Editing a minibinder against a Uma2 family endonuclease

Target, a Uma2 family endonuclease: MIISTACYIGKVFISPIDVLLDSHTVVQPDIIFISKNNLSIITEKNIQGNPNLTIEILSPGTIQKDRIVKMKTYAKHGIKHLWLIDPENQTLESFELDRKKTCRLVSGIAGEEEFKPSLFPNLTIPLKKLWG

Starting binder: MEVEEALEELRKYLEEGGEDLRLEFDFKTEEELFEGFLLAIEVEIEYKRRRRRRRRRRRRRRRRRRRRRR

Here is the predicted structure of the unmutated complex.
Amino acid sequence: MIISTACYIGKVFISPIDVLLDSHTVVQPDIIFISKNNLSIITEKNIQGNPNLTIEILSPGTIQKDRIVKMKTYAKHGIKHLWLIDPENQTLESFELDRKKTCRLVSGIAGEEEFKPSLFPNLTIPLKKLWG
Amino acid sequence: MEVEEALEELRKYLEEGGEDLRLEFDFKTEEELFEGFLLAIEVEIEYKRRRRRRRRRRRRRRRRRRRRRR
């Protein structure tokens, strides 16, 4: 089911969605956000380009190696924002890409703390609402 | 379709066992964006829990079939 309305901020997509970062690199982030100024990467079939934000939901059994490879791949292609959410441990880690294309941890939030993402400076997310 | 109506339809779809769903949400305001992220995260957590349960059931069925053949 695809739901679309008029856009002033951007679009959020949930998996399964193929993101072609280049001709040889296809990833399937759990959640992506694409700003209104970046909507041209959206095609009829998939996403061809770099989302503004990727969100990864960790699950029991997530292999550390697979997480690290995804983070390096997103950074290499210039995706500026990454959120890693661990519902089992009730944590959120926010990473931002620096000018050297290294993902740097900028926020580590846990439990019932509030998350203030740099990408959306007027937004405050109480983590309590994420854990349900 | 309004965002709230779309979210309720999605919840029903998942409760009825829906799978392989591509979801796209447009946001006009920060309030809608906040609600959209909460829902998107909730949906993905539940989607992964359902996929994990199916994978474990398939592995258990395969092991039981091999034992019965012996």

All structures and binding effects here are computed predictions rather than measurements.

The first variant is F25->I/D26->E/F37->Y. Binder strand residue F25 touches target V12 and I14, D26 forms a salt bridge with target K11, and F37, in helix 2, sits among target V12, F33, L53, I55, W83 and F120. For binding, these edits are predicted to be harmful, and the starting binder remains the parent sequence. No reliable bound arrangement emerges. A tyrosine hydroxyl may suit that nonpolar pocket poorly, but no edit is isolated.

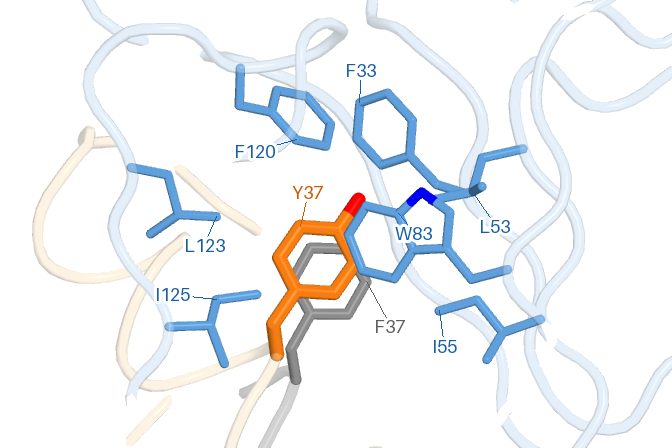
F37->Y near target F33, L53, I55 and W83, with the old side chain gray, the new one orange and target residues blue. In every panel, a dashed line is a polar contact in that particular model; the discussion ignores those that don't recur across predictions.

Next is G18->D/E42->R, at loop and helix 2 positions with no lasting target contact. Predicted binding improves, and this becomes the parent sequence. R42 rests against target L130, while D18 stays out of contact. Arginine's long aliphatic stem may add packing, though either edit could be responsible.

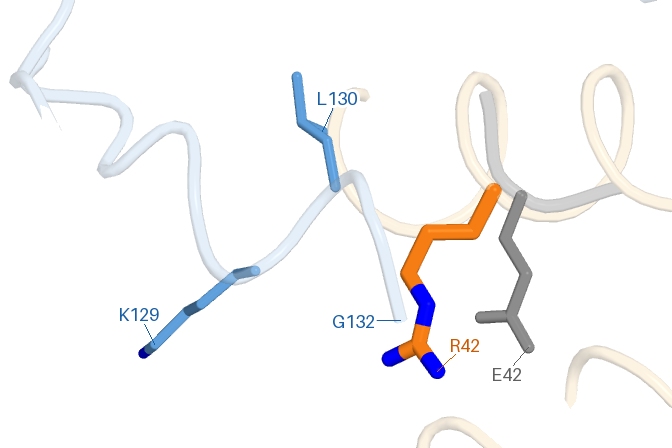
E42->R beside target K129, L130 and G132.

In L14->I/R22->V/L33->M, binder L14 in helix 1 grazes target P16, loop residue R22 grazes target I14, P16 and I17, and L33 in helix 2 contacts target F120 and L123. Modelled binding is roughly preserved, and the parent sequence stays. M33 adds target I9, while the other two positions shed faint contacts that probably matter little.

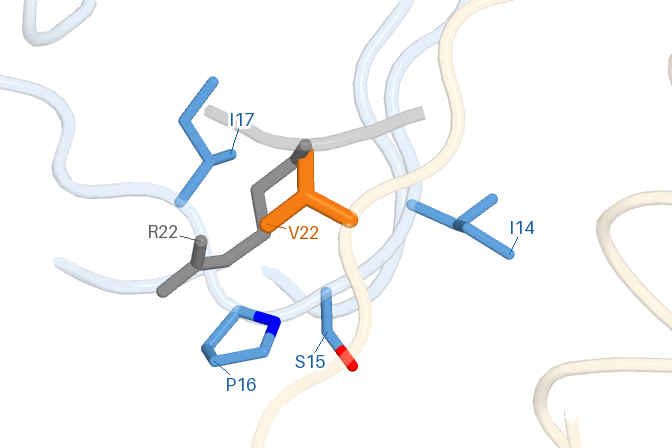
R22->V beside target I14, S15, P16 and I17.

L33->D/F34->S/A40->I alters helix 2, where L33 touches target F120 and L123, F34 covers target L123 through P126, and A40 meets target I31. The computed effect on binding is harmful, so the edits are dropped. I40 adds target V12, but D33 and S34 only skim the surface, and binder F37 loses target F33 and L53. Short polar side chains likely cover this hydrophobic patch poorly.

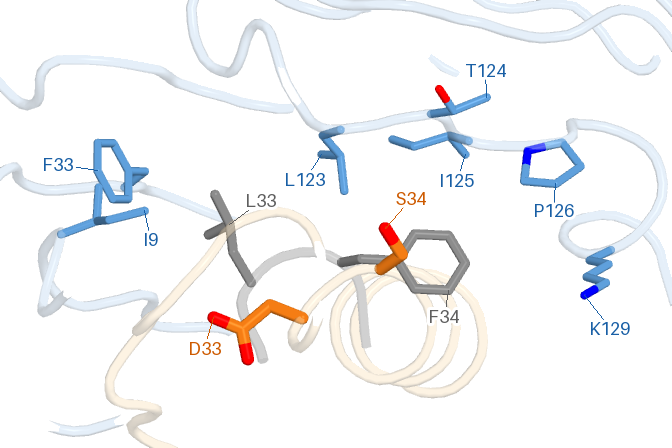
F34->S and L33->D near target F33 and L123 through P126.

F27->I changes a strand residue that touches target V12 and makes backbone hydrogen bonds with target I9 and G10. Binding-wise, the variant is predicted to be improved, and it is carried forward. I27 keeps those contacts and adds packing against target I9. Its beta-branched side chain favors strand geometry and may fit better, even though the salt bridge from binder E24 to target K11 is lost.

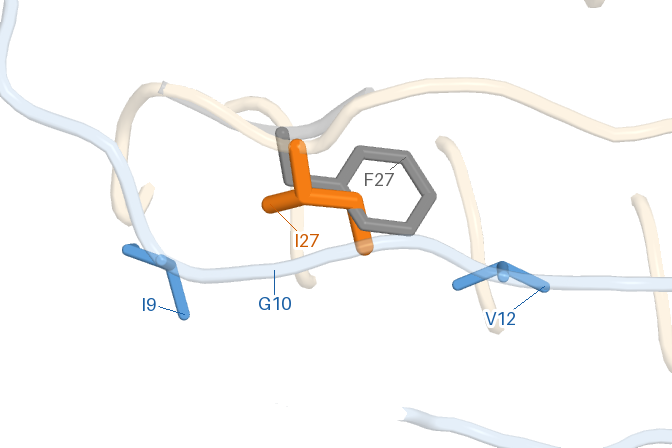
F27->I beside target I9, G10 and V12.

E30->I/M44-side edits aside, helix 2 is next changed by E30->I/E44->M/R52->F. Binder E30 hydrogen-bonds to target N122, E44 touches target I14, I31 and the similarly charged D30, and R52 lies on target P60. Predicted binding is enhanced, and all three edits enter the parent sequence. I30 contacts target N122 and L123, M44 contacts target D30 and I57, and F52 stays on target P60. Relief of charge repulsion and added nonpolar contact are both plausible causes.

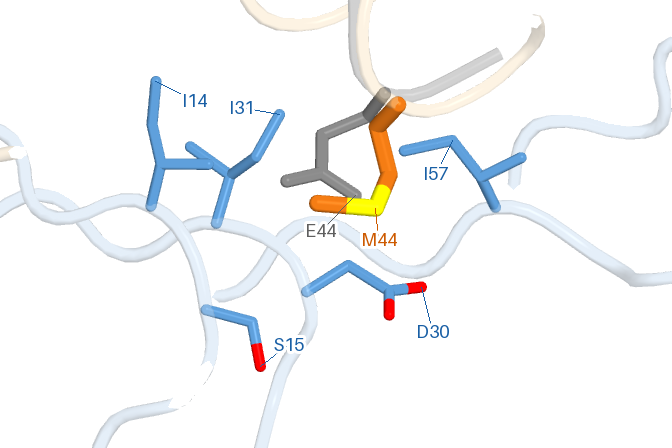
E44->M near target I14, D30, I31 and I57.

K28->N/T29->S changes a binder loop in which K28 brushes target C7, Y8 and I9, and T29 brushes target I9. For binding, the pair is predicted to be harmful and is not kept. The new residues touch the same region just as lightly, so the contacts do not explain the decline.

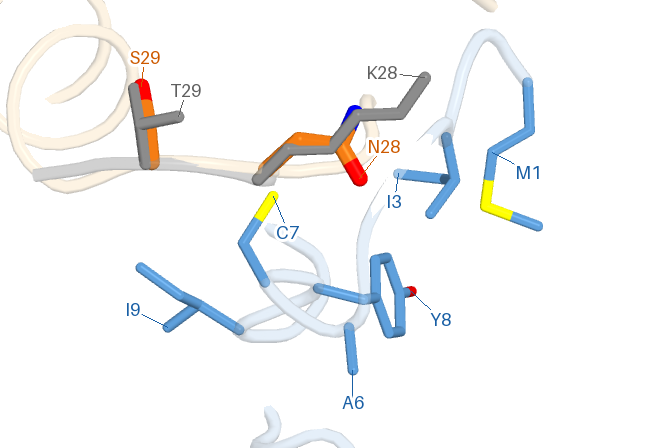
K28->N and T29->S near target C7, Y8 and I9.

In L23->T/K28->N/R59->A, strand residue L23 holds target I14 through both backbone and side chain, K28 brushes target C7 through I9, and R59 in helix 2 has no stable contact. Modelled binding is impaired, and the parent sequence stands. T23 keeps the backbone hydrogen bond but loses the packing, while contacts at the other two sites are unchanged. That loss may contribute, but it is not isolated.

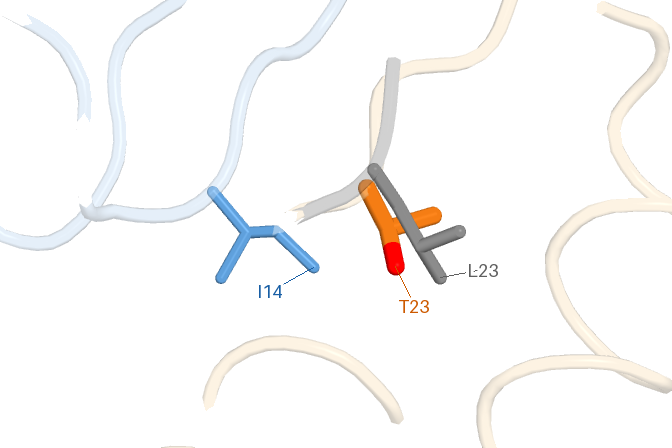
L23->T beside target I14.

F34->R replaces the ring lying across target L123 through P126. Computed binding is about preserved, and the edit is not adopted. R34 retains only target L123 from that stretch and approaches the positive target K129, while binder F37 and L38 pick up target I125. These neighbors may compensate for the missing ring.

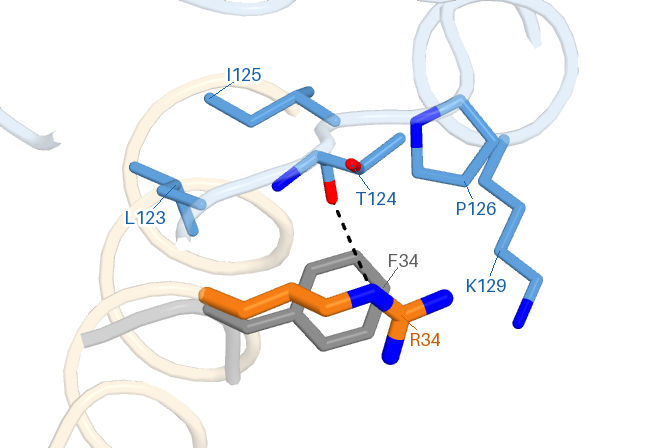
F34->R near target L123 through P126 and K129.

In L23->V/M44->H/K48->H, L23 touches target I14, M44 touches target D30 and I57, and K48 in helix 2 forms a salt bridge with target D30 and a hydrogen bond to the target I57 backbone. The edits are predicted to harm binding and are discarded. V23 keeps its contacts, and both histidines hydrogen-bond to target D30, but the salt bridge and the bond to target I57 vanish. Histidine, shorter and mostly neutral, probably substitutes poorly for lysine.

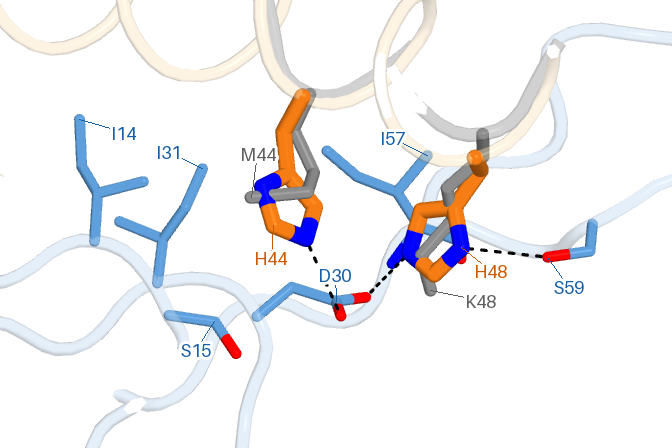
K48->H and M44->H near target D30, I57 and S59.

E24->L changes a strand residue that pairs with the charge of target K11 and rests on target F13. The variant's predicted binding is impaired, so E24 stays. L24 touches both target residues but cannot form a salt bridge, suggesting that charge serves better here than extra nonpolar surface.

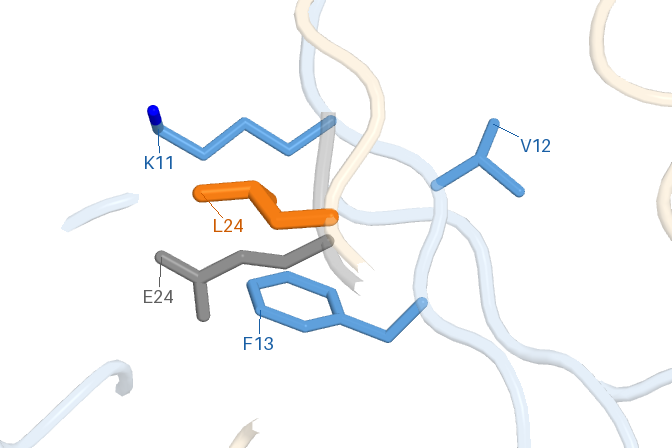
E24->L beside target K11, V12 and F13.

F37->Y/L38->A/I41->F alters the middle of helix 2. F37 fills the hydrophobic pocket, L38 touches target K129 and L130, and I41 touches target I85 and L130. The computed effect on binding is severely harmful, and the parent sequence is retained. Y37 loses target F33, L53 and L123, A38 falls out of contact, and F41 spreads onto target I31, I55 and W83. A buried hydroxyl, lost leucine packing and crowding between rings could all contribute.

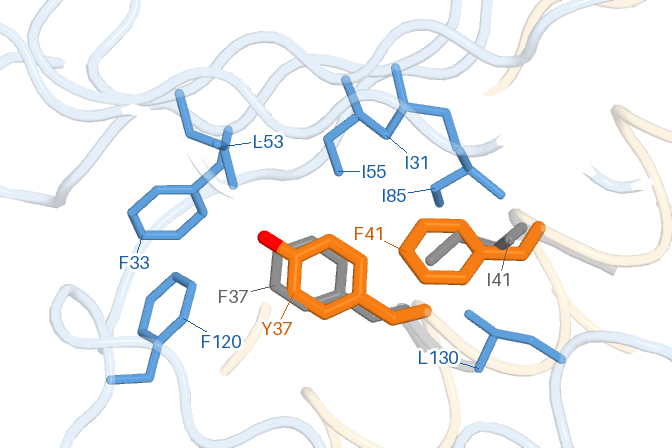
F37->Y and I41->F among target I31, F33, L53, I55 and L130.

R68->V edits the binder's tail, which makes no persistent target contact. Binding-wise, the prediction is essentially unchanged, and the edit is left out. V68 also stays clear of the target, which likely explains the result, although binder L23 loses its packing against target I14.

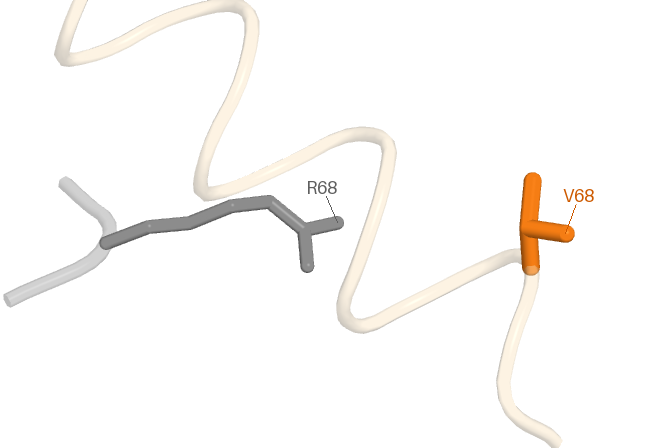
R68->V, with the old binder laid onto the new pose and no target residue close enough to draw.

L23->K/F34->V replaces the side chains on target I14 and on target L123 through P126. Modelled binding is diminished, and neither edit is kept. K23 retains only its backbone bond, V34 reaches only target L123, and binder I45 loses target W131. Thinner packing across several sites is a possible cause.

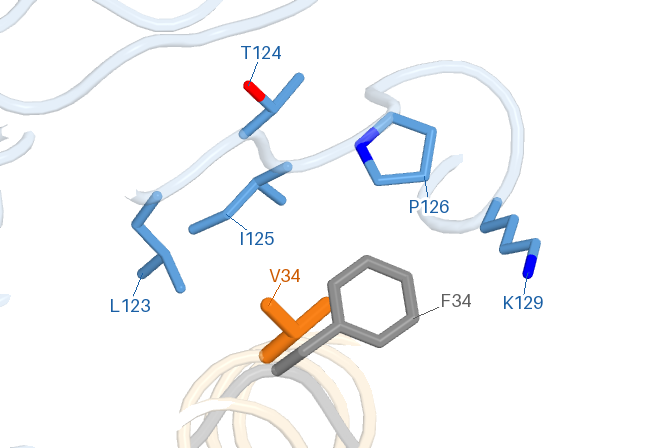
F34->V near target L123 through P126 and K129.

In L21->A/L23->A/F52->H, loop residue L21 lightly touches target I14 through P16, L23 holds target I14, and F52 lies on target P60. For binding, the set is predicted to be harmful and is dropped. A21 loses contact, while A23 and H52 keep their partners. Reduced hydrophobic surface may be the cost, though the contacts single out no edit.

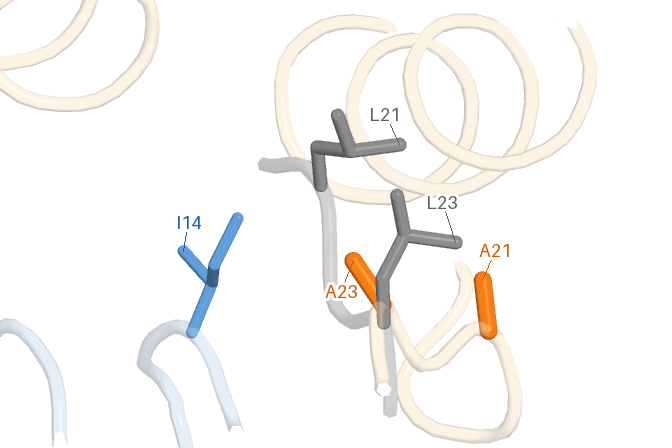
L23->A and L21->A beside target I14.

M44->P replaces the helix residue lying against target D30 and I57. The variant is impaired in computed binding, so M44 stays. P44 touches target I31 instead, and binder I30 and F37 both lose target L123. Proline lacks a backbone amide hydrogen and may distort the helix, which would account for these distant losses.

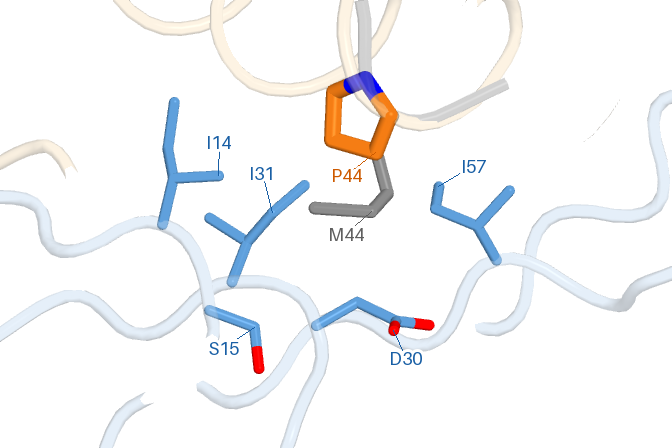
M44->P near target D30, I31 and I57.

In E9->R/K28->N/F34->R, binder E9 in helix 1 has no lasting contact, K28 brushes target C7 through I9, and F34 covers target L123 through P126. Predicted binding is enhanced, and this becomes the parent sequence. R34 touches target L123 and hydrogen-bonds to the target T124 backbone, while binder F37 gains target I125 and A40 gains target I31. Contacts at R9 and N28 are unchanged. Since F34->R alone is neutral and K28->N appears in two poorer variants, the gain may come from E9->R or from the combination.

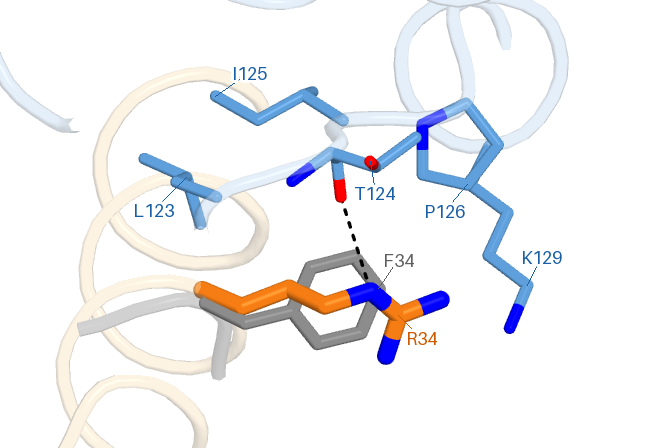
F34->R beside target L123, T124, I125, P126 and K129.

That variant is the best overall, with predicted binding far better than the start. It carries E9->R/G18->D/F27->I/K28->N/E30->I/F34->R/E42->R/E44->M/R52->F, and its interface is modelled with confidence.

Final binder: MEVEEALERLRKYLEEGDEDLRLEFDINTIEELREGFLLAIRVMIEYKRRRFRRRRRRRRRRRRRRRRRR

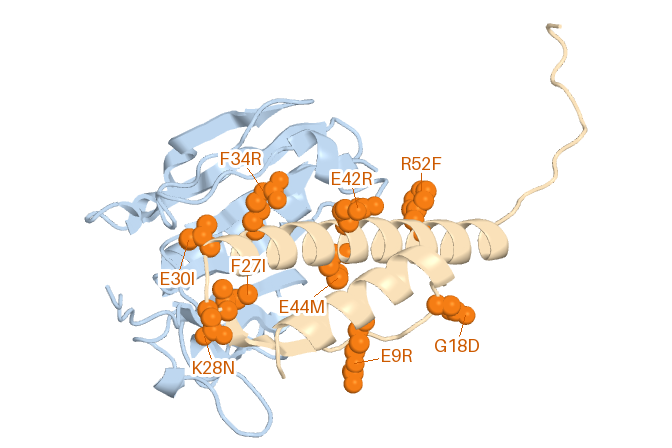
The whole final complex, with the target pale blue, the binder pale orange and side chains that differ from the start as orange spheres.

The predictions favor a binder that pairs a strand with target I9 through I14 and lays a helix over the adjoining hydrophobic surface. Binder positions 23, 25 and 27 supply the backbone hydrogen bonds, with leucine, phenylalanine and isoleucine in the best design. Between them, acidic residues lie near target K11, and glutamate is favored over leucine at 24.

On the binder helix, the predictions favor F37 in the pocket around target L53, I55, W83 and F120, flanked by nonpolar residues at 30, 33, 38, 40, 41 and 45. Near target D30, they favor uncharged methionine at binder 44 and positive lysine at 48. Binder position 34 accepts phenylalanine or arginine, while R42 and F52 cover target L130 and P60.

They disfavor proline at binder 44. On the weaker evidence of combined edits, they also disfavor tyrosine at 37, acidic residues at 33 or 44, smaller side chains at 34 or 38, a bulky ring at 41, and replacing L23 or K48.